Side-chain replacements in an antibody Fv against 5-aminolevulinic acid synthase

A surface that mixes nonpolar side chains with acidic groups and exposed backbone poses a double problem: a binder has to cover the greasy parts without leaving polar atoms buried and unpaired. The site considered here, on 5-aminolevulinic acid synthase from Rhodobacterales (the sequence may represent a single domain), was such a surface, assembled from helices, strands and loops. Binding was never measured, and all the structures and effects described came from computational prediction.

Target sequence: MGRKTMRTAGILAAVLWAGIAQAQDVPVETGVNGGSAVSLYLHPFLTPEEVSTLRVVASNEQALSLFVSSRSGHAALAVSPEDGFVRSGAPVPSAVALGDLPDAAAARMAALAECDKLRKGAAPCVVVLEVAPSS

Starting Fv: VH: EVQLVQSGAEVKKPGASVKVSCKASGYSFRSHFIHWVRQAPGQGLEWIGYINPQDGRTTYRRKFQGRVTMTADTSTSTVYMELSSLRSEDTAVYYCARDSINPFAFFMWGQGTLVTVSS VL: DVQVTQSPSSLSASVGDRVTITCRSSQSIDDSDEYNSLSWYLHKPGKAPQLLIYEASKRASGVPDRFSGSGSGTDFTLTISSLQPEDFATYYCQQSDIDLLTFGQGTKVEIK

This is the structural model for those sequences.
């Protein structure tokens, strides 16, 4: 005759997946723009104007070259879900596009860190656009 | 909170150079291009060119090619425009302007810098 | 090169008038895969230019409803539905092209 003591131990494992899985939970458009590989993450918070702007940047070579540099490295655009990057035609200070970084992870981390310093909203910044050298 | 603050007015003689500064604050300096636009007395707005602070890449209107140089200093968040071989027709108010998500629309402008070229 | 021509070059109007300014581009914006941007600016002496309209018809933040933009292809229009005292200024359209940004020559709106 024995007593069994059980503890529910599964709670901690569920917390870590959210940050890693965010790209898998979001529609992704990919393409090539002037010798750059472009990934567009269509987060639900993006307005129709913001989605349209991202699609232009993703598909038009001049627009991409005027927005972020990717010729010598990787680039990322980070935005605050609550701040956005274009709201009612007004520029959003917290939107960060950084390029010329050695790899995709470095570009994401740098853009997210700077966006998080500038954001007004409570939710952490997310990446909406990635640019890589096409090779 | 986004601001573009330009250096003060300048008086120059023909043949000299002028260097106008534009200090940016309130946003990620490397995330946006800086354009320069001027207006001569009695004239319209004239686009000069832009610089990308991320890599220092520039594009100049052909009219200014060879006379204009734009540079960026990321440590001070400042863009400079230098115009050489000045002529009287270069007398103008010079503006810096930041692009936006639409890189061809200027939502943010500096206050302007009057450059006077007189003998 | 893209040429951008405004009409008229100047006009006289009274407070409350409907004002229409046109901008004609030498190249069609709608016929290109290029990102097309036609913008309208207000400019007063001693002040920086102010963006009114971007992407032909979108009002910039803080711009009153009396300002509207329309048009496509080569012909674009800025309309001020009821002119106010603060609207006496010079107005510029601006088209971007693949390699150039070009302002129209301006339209001066003066008090009658």
């Amino acid at each position: 005759m024995g007593r069994k003591t059980m503890r529910t131990a599964g709670i901690l494992a569920a917390v870590l997946w959210a940050g890693i899985a965010q790209a898998q939970d979001v529609p992704v458009e990919t393409g090539v723009n002037g010798g750059s590989a472009v990934s567009l993450y269509l987060h639900p918070f993006l307005t129709p104007e913001e989605v349209s702007t991202l699609r232009v940047v993703a598909s038009n070579e001049q627009a991409l070259s005027l927005f972020v540099s990717s010729r010598s490295g990787h680039a990322a655009l980070a935005v605050s879900p609550e701040d956005g990057f274009v709201r009612s035609g007004a520029p959003v200070p917290s939107a960060v596009a950084l390029g010329d970084l050695p790899d995709a992870a470095a570009a994401r981390m740098a853009a997210l860190a700077e966006c998080d310093k500038l954001r007004k909203g409570a939710a952490p910044c997310v990446v909406v656009l990635e640019v890589a050298p096409s090779s | 909170e986004v601001q573009l603050v330009q250096s003060g007015a300048e008086v120059k003689k023909p043949g000299a150079s002028v260097k106008v500064s534009c200090k940016a604050s309130g946003y990620s300096f490397r995330s946006h291009f800086i354009h320069w636009v001027r207006q001569a007395p009695g004239q319209g707005l004239e686009w000069i060119g832009y610089i990308n602070p991320q890599d220092g890449r520039t594009t100049y209107r052909r009219k200014f090619q060879g006379r204009v140089t734009m540079t960026a200093d990321t440590s001070t968040s400042t863009v400079y425009m230098e115009l050489s071989s000045l002529r009287s027709e270069d007398t103008a108010v010079y503006y810096c302007a930041r692009d936006s998500i639409n890189p061809f629309a200027f939502f943010m402008w500096g206050q302007g810098t009057l450059v006077t070229v007189s003998s | 090169d893209v040429q951008v021509t405004q009409s008229p070059s100047s006009l006289s109007a009274s407070v409350g008038d409907r004002v229409t300014i046109t901008c004609r581009s030498s190249q069609s914006i709608d016929d290109s895969d290029e990102y097309n941007s036609l913008s309208w600016y207000l400019h007063k002496p001693g002040k920086a230019p102010q963006l009114l309209i971007y992407e032909a018809s979108k009002r910039a933040s803080g711009v009153p409803d009396r300002f509207s933009g329309s048009g496509s292809g080569t012909d674009f229009t800025l309309t001020i539905s009821s002119l106010q005292p603060e609207d006496f200024a010079t107005y510029y359209c601006q088209q971007s092209d693949i390699d150039l940004l070009t302002f129209g020559q301006g339209t001066k709106v003066e008090i009658k």

Residues are numbered sequentially along each chain, without an antibody numbering scheme. Binder residues are marked heavy-chain or light-chain. Each mutant was made from, and compared with, the best design up to that point, called the parent sequence.

Heavy-chain R30E reversed the charge of a CDR-H1 arginine that rested against target L98. The predicted grip of this mutant on the target loosened, and the parent sequence was kept. The model could not place the mutant reliably, so its contacts were unknown. One possible reason was that glutamate sat poorly near target E114, the hydrogen-bond partner of nearby heavy-chain S28.

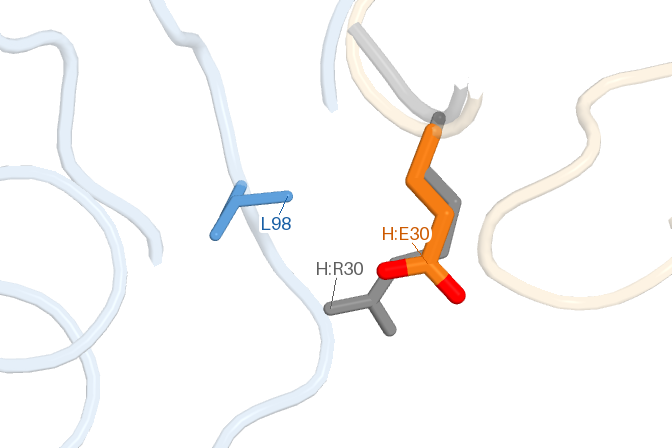
Heavy-chain R30E beside target L98, with the old side chain in gray, the new one in orange and the target in blue. Only one of the repeated predictions is pictured each time, with dashes for its possible hydrogen bonds; the text follows the consensus of the predictions, so the two can differ.

Heavy-chain N102F replaced a CDR-H3 asparagine that had no lasting contact with the target. Owing to this replacement, the modelled complex strengthened greatly, and the mutant became the parent sequence. The phenylalanine lay against target T53, V57, A63 and F67, while neighbouring heavy-chain P103 gained contact with target V86. The ring probably buried a largely nonpolar patch that the small, polar amide had left unused.

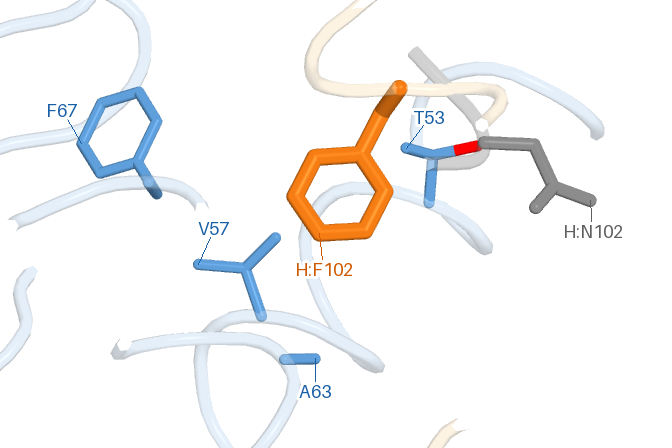
Heavy-chain N102F with target T53, V57, A63 and F67.

Light-chain S61G removed the side chain of a CDR-L2 serine whose backbone was hydrogen-bonded to the backbone of target G89. In this mutant, the binder's predicted hold was stronger, and the replacement was carried forward. Glycine made the same backbone bond, so the contacts did not explain the gain. Its wider range of backbone angles may have let the two loops meet with less strain.

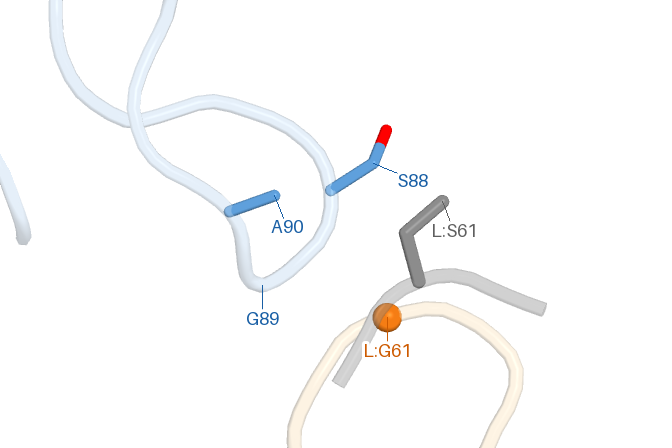
Light-chain S61G with target S88, G89 and A90.

Light-chain G61T put a branched side chain on that glycine, which had met target G89 through its backbone. The replacement weakened computed binding, and glycine stayed. Threonine preserved the bond to target G89, added one to the backbone of S88 and touched A90. These extra contacts brought no net benefit, which fitted the idea that backbone freedom mattered more here than anything serine or threonine could supply.

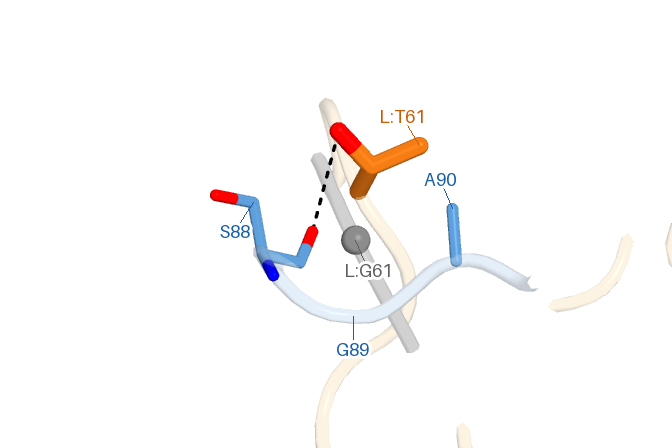
Light-chain G61T with target S88, G89 and A90.

Heavy-chain S31Q + light-chain D97S changed a CDR-H1 serine that sat against target A97 and hydrogen-bonded to its backbone, along with a CDR-L3 aspartate that grazed target Q62. Predicted binding was far down against the parent sequence, and neither replacement was kept. The glutamine bonded to the backbone of target A95 and A97 and touched V96, while the new light-chain serine found no regular partner. Heavy-chain S28, however, lost target V96 and E114, and heavy-chain R30 lost target L98. The longer glutamine may have displaced its loop neighbours, although the two replacements were not tested separately.

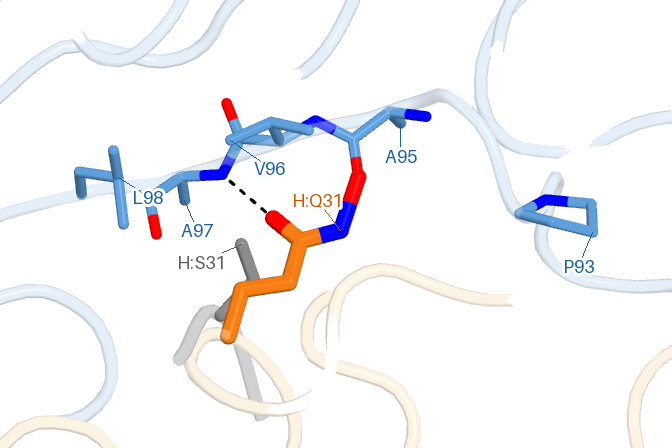
Heavy-chain S31Q with target P93, A95, V96, A97 and L98.

Light-chain K58H exchanged a CDR-L2 lysine that was in marginal contact with target E49. The mutant's modelled grip loosened, and lysine was retained. Histidine reached E49 just as faintly, so the contacts gave little explanation. Because histidine is mostly uncharged at neutral pH, the likely cost was electrostatic attraction to the glutamate, which does not require close packing.

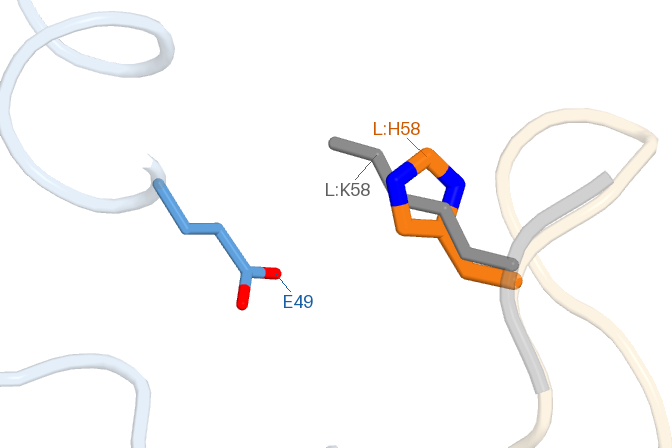
Light-chain K58H with target E49.

Heavy-chain S31D placed an acid where serine had touched target A97 and bonded to its backbone. With this replacement the predicted complex weakened greatly, and the parent sequence stood. No dependable binding arrangement emerged. Unlike serine, a charged aspartate side chain cannot donate a hydrogen bond and is costly to remove from water, which may have made it a poor partner for the target strand.

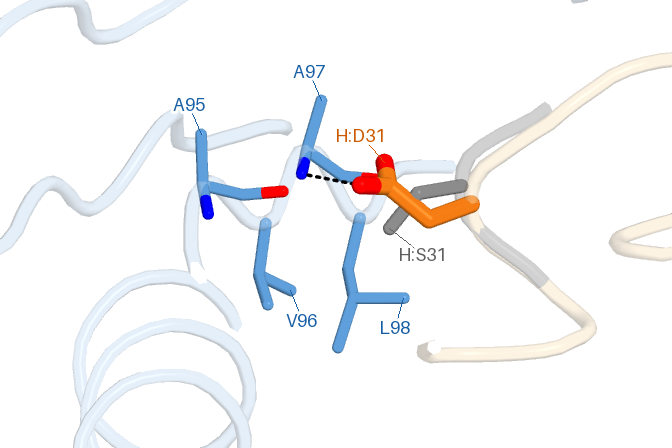
Heavy-chain S31D with target A95, V96, A97 and L98.

Heavy-chain D55N neutralized a CDR-H2 aspartate that hydrogen-bonded to target S69 but lay near the like charge of target D100. The binder's computed hold was essentially unchanged, and the mutant was not adopted. Asparagine only brushed S69 and D100, and heavy-chain Q54 lost its packing against target G99. Relief of the repulsion may have been offset by the lost contacts.

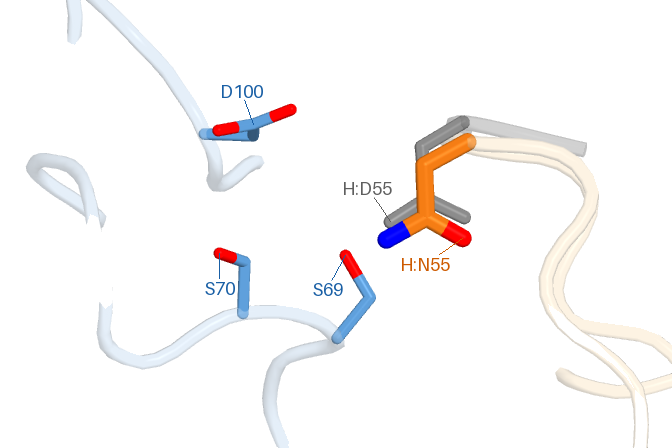
Heavy-chain D55N with target S69, S70 and D100.

Heavy-chain R57E+F107G altered a CDR-H2 arginine that lay against target S69 and bonded to its backbone, and a CDR-H3 phenylalanine that covered target A90 and P91. The pair sharply weakened predicted binding and was dropped. Neither new residue kept a consistent target contact. Elsewhere, heavy-chain Y50 and F102 gained some packing, while heavy-chain Q54 and P103 lost some. Giving up both a hydrogen bond and a ring's buried surface probably accounted for the decline, in unknown proportions.

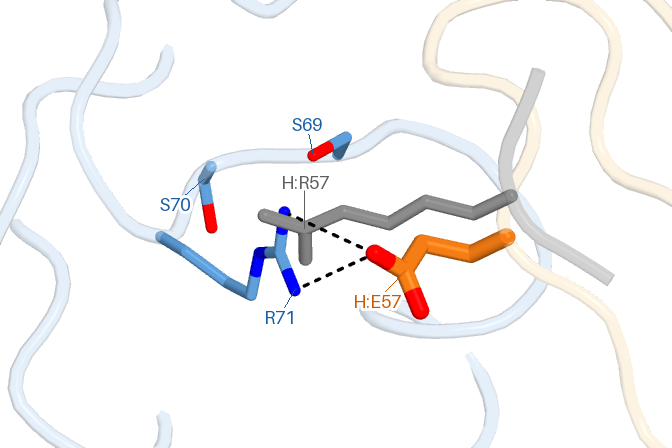
Heavy-chain R57E with target S69, S70 and R71.

Heavy-chain S31M+R98L replaced the serine bonded to target A97 and a CDR-H3 arginine that just reached target P91. Modelled binding was down relative to the parent sequence, which was retained. Methionine contacted target L77, A95 and A97, leucine settled against target P91, and the binder shifted on the target. Heavy-chain S28 and R30 found new backbone partners, but both let go of target E114, and heavy-chain Q54 lost a bond to the backbone of target A97. The added nonpolar contact apparently did not repay this rearrangement, which either replacement could have caused.

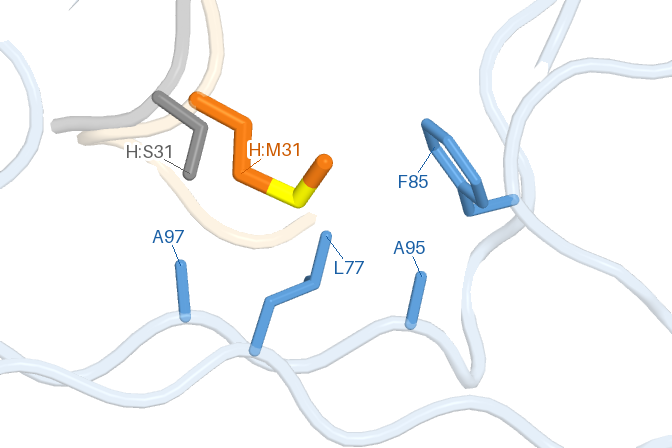
Heavy-chain S31M with target L77, F85, A95 and A97, the old binder superimposed on the new pose.

Light-chain D33N removed the charge from a CDR-L1 aspartate with no persistent target partner. The predicted grip neither tightened nor loosened appreciably, and the parent sequence remained. Asparagine came to rest against target N60, but this contact between polar side chains, presumably at the rim of the interface, seemed to be worth little.

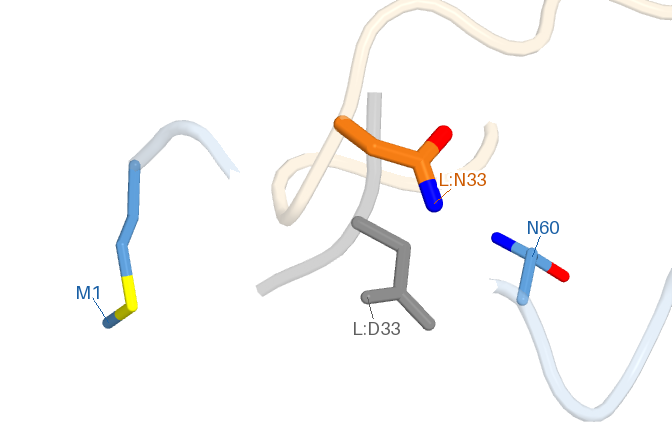
Light-chain D33N with target M1 and N60.

Heavy-chain Y27W+F102Y enlarged two aromatic residues: a CDR-H1 tyrosine lying on target P93, and the phenylalanine set among target T53, V57, A63, L66 and F67. Owing to the pair, the computed complex weakened, and both were discarded. Tryptophan only skimmed target P93 and L118, and the new tyrosine contacted target F85 in place of the helical patch. Its hydroxyl may have been hard to bury there, but the looser fit of the tryptophan could also have been responsible.

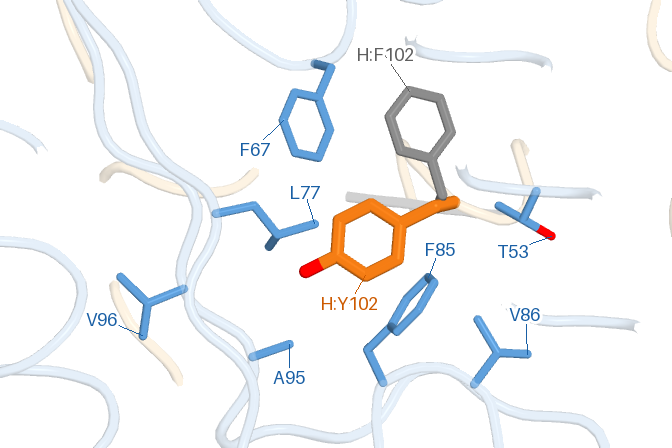
Heavy-chain F102Y with target residues including T53, F67, L77 and F85.

Heavy-chain F107I substituted a branched aliphatic side chain for the ring over target A90 and P91. In this mutant, the binder's expected hold was much weaker, so phenylalanine stayed. Isoleucine touched target G89 and P91, and heavy-chain M108 and light-chain G61 gained contacts on the same loop. However, heavy-chain S100 lost target P91, heavy-chain Q54 lost packing against target G99, and the salt bridge from heavy-chain R30 to target E114 broke. Nonpolar character alone seemed insufficient, and the flat ring, a common partner for proline, may have helped seat the whole Fv.

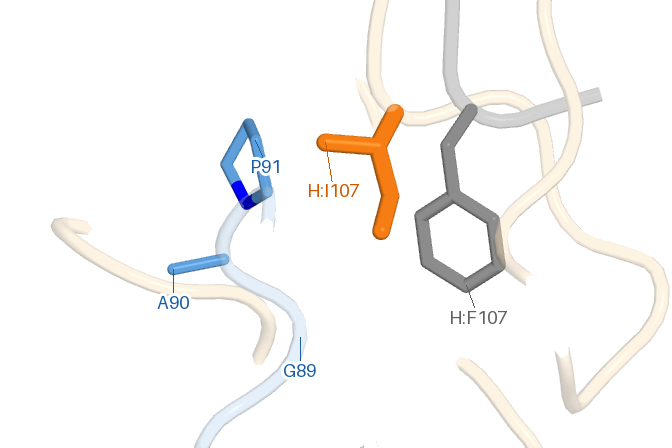
Heavy-chain F107I with target G89, A90 and P91.

Light-chain D97H changed the aspartate that lightly touched target Q62. The replacement left predicted binding about as it was and was not carried forward. Histidine made no stable target contact, although light-chain K58 gained packing against target E49. The side chain at this position probably contributed little.

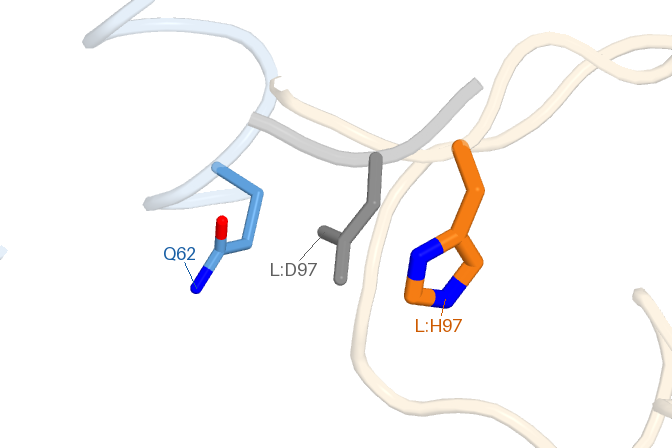
Light-chain D97H with target Q62.

Heavy-chain S31V+F102L put aliphatic residues in place of the serine bonded to target A97 and the phenylalanine on the helical patch. Computed binding fell far below that of the parent sequence, and the mutant was set aside. Valine touched target L98 but could not make the serine's hydrogen bond. Leucine kept target T53, V57 and F67 but missed A63 and L66. Heavy-chain S28 also lost target V96, and heavy-chain R30 lost target L98 and E114. A disturbed CDR-H1 and a less fully covered patch were both plausible causes.

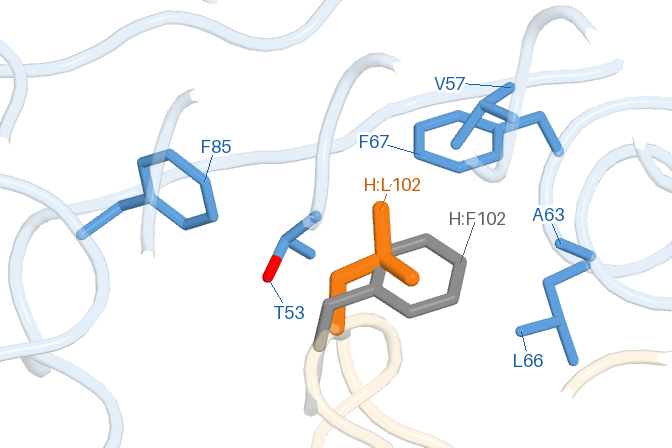
Heavy-chain F102L with target T53, V57, A63, L66, F67 and F85.

Heavy-chain D55N+P103N changed the aspartate that bonded to target S69 near D100, together with a CDR-H3 proline resting on target V86. The mutant's predicted grip tightened, and it became the parent sequence. Heavy-chain N55 now hydrogen-bonded to target D100, while heavy-chain N103 only grazed target L66. Heavy-chain F104 and the backbone of light-chain D97 engaged target Q62, and light-chain I98 reached target E61, although heavy-chain S28 lost target V96. Since D55N alone had made little difference, the gain appeared to need P103N, by itself or in combination. Removing the proline may have freed CDR-H3 to settle against the target helix.

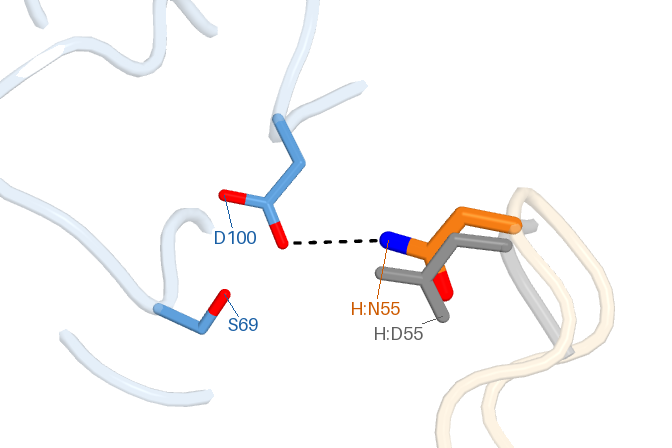
Heavy-chain D55N with target S69 and D100.

The best design of the series carried heavy-chain D55N+N102F+P103N and light-chain S61G. It was predicted to bind far better than the starting Fv, and its interface was modelled with confidence.

Final Fv: VH: EVQLVQSGAEVKKPGASVKVSCKASGYSFRSHFIHWVRQAPGQGLEWIGYINPQNGRTTYRRKFQGRVTMTADTSTSTVYMELSSLRSEDTAVYYCARDSIFNFAFFMWGQGTLVTVSS VL: DVQVTQSPSSLSASVGDRVTITCRSSQSIDDSDEYNSLSWYLHKPGKAPQLLIYEASKRAGGVPDRFSGSGSGTDFTLTISSLQPEDFATYYCQQSDIDLLTFGQGTKVEIK

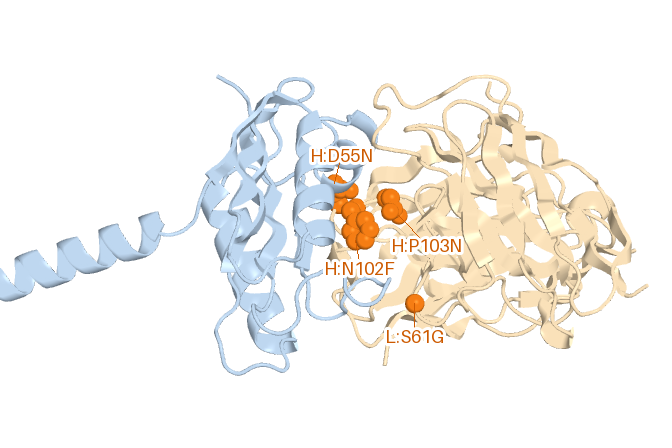
The whole final complex, with the target in pale blue, the binder in pale orange and the side chains that differ from the start as orange spheres.

Overall, the predictions favored phenylalanine at two CDR-H3 positions. Heavy-chain F102 gave the largest gain and served the target's nonpolar face, lying against T53 and F85 in the final model, while heavy-chain F107 covered target A90 and P91. They also favored a small hydrogen-bond donor, serine, at heavy-chain 31 against the backbone of target A97, and glycine at light-chain 61 against target G89. The target's acids were best met by positive or neutral polar partners: heavy-chain R30 for E114, light-chain K58 for E49 and, when accompanied by heavy-chain N103, heavy-chain N55 for D100. Light-chain 33 and 97 tolerated the single replacements tried.

The predictions disfavored acids at heavy-chain 30 and 31, threonine at light-chain 61, and loss of the ring at heavy-chain 107 or of the charge at light-chain 58. Every mutant with a larger residue at heavy-chain 31, or with tyrosine or leucine at heavy-chain 102, also fared worse, though most carried a second replacement. Added contacts were a poor guide on their own, particularly when they came with the loss of the CDR-H1 links to target E114.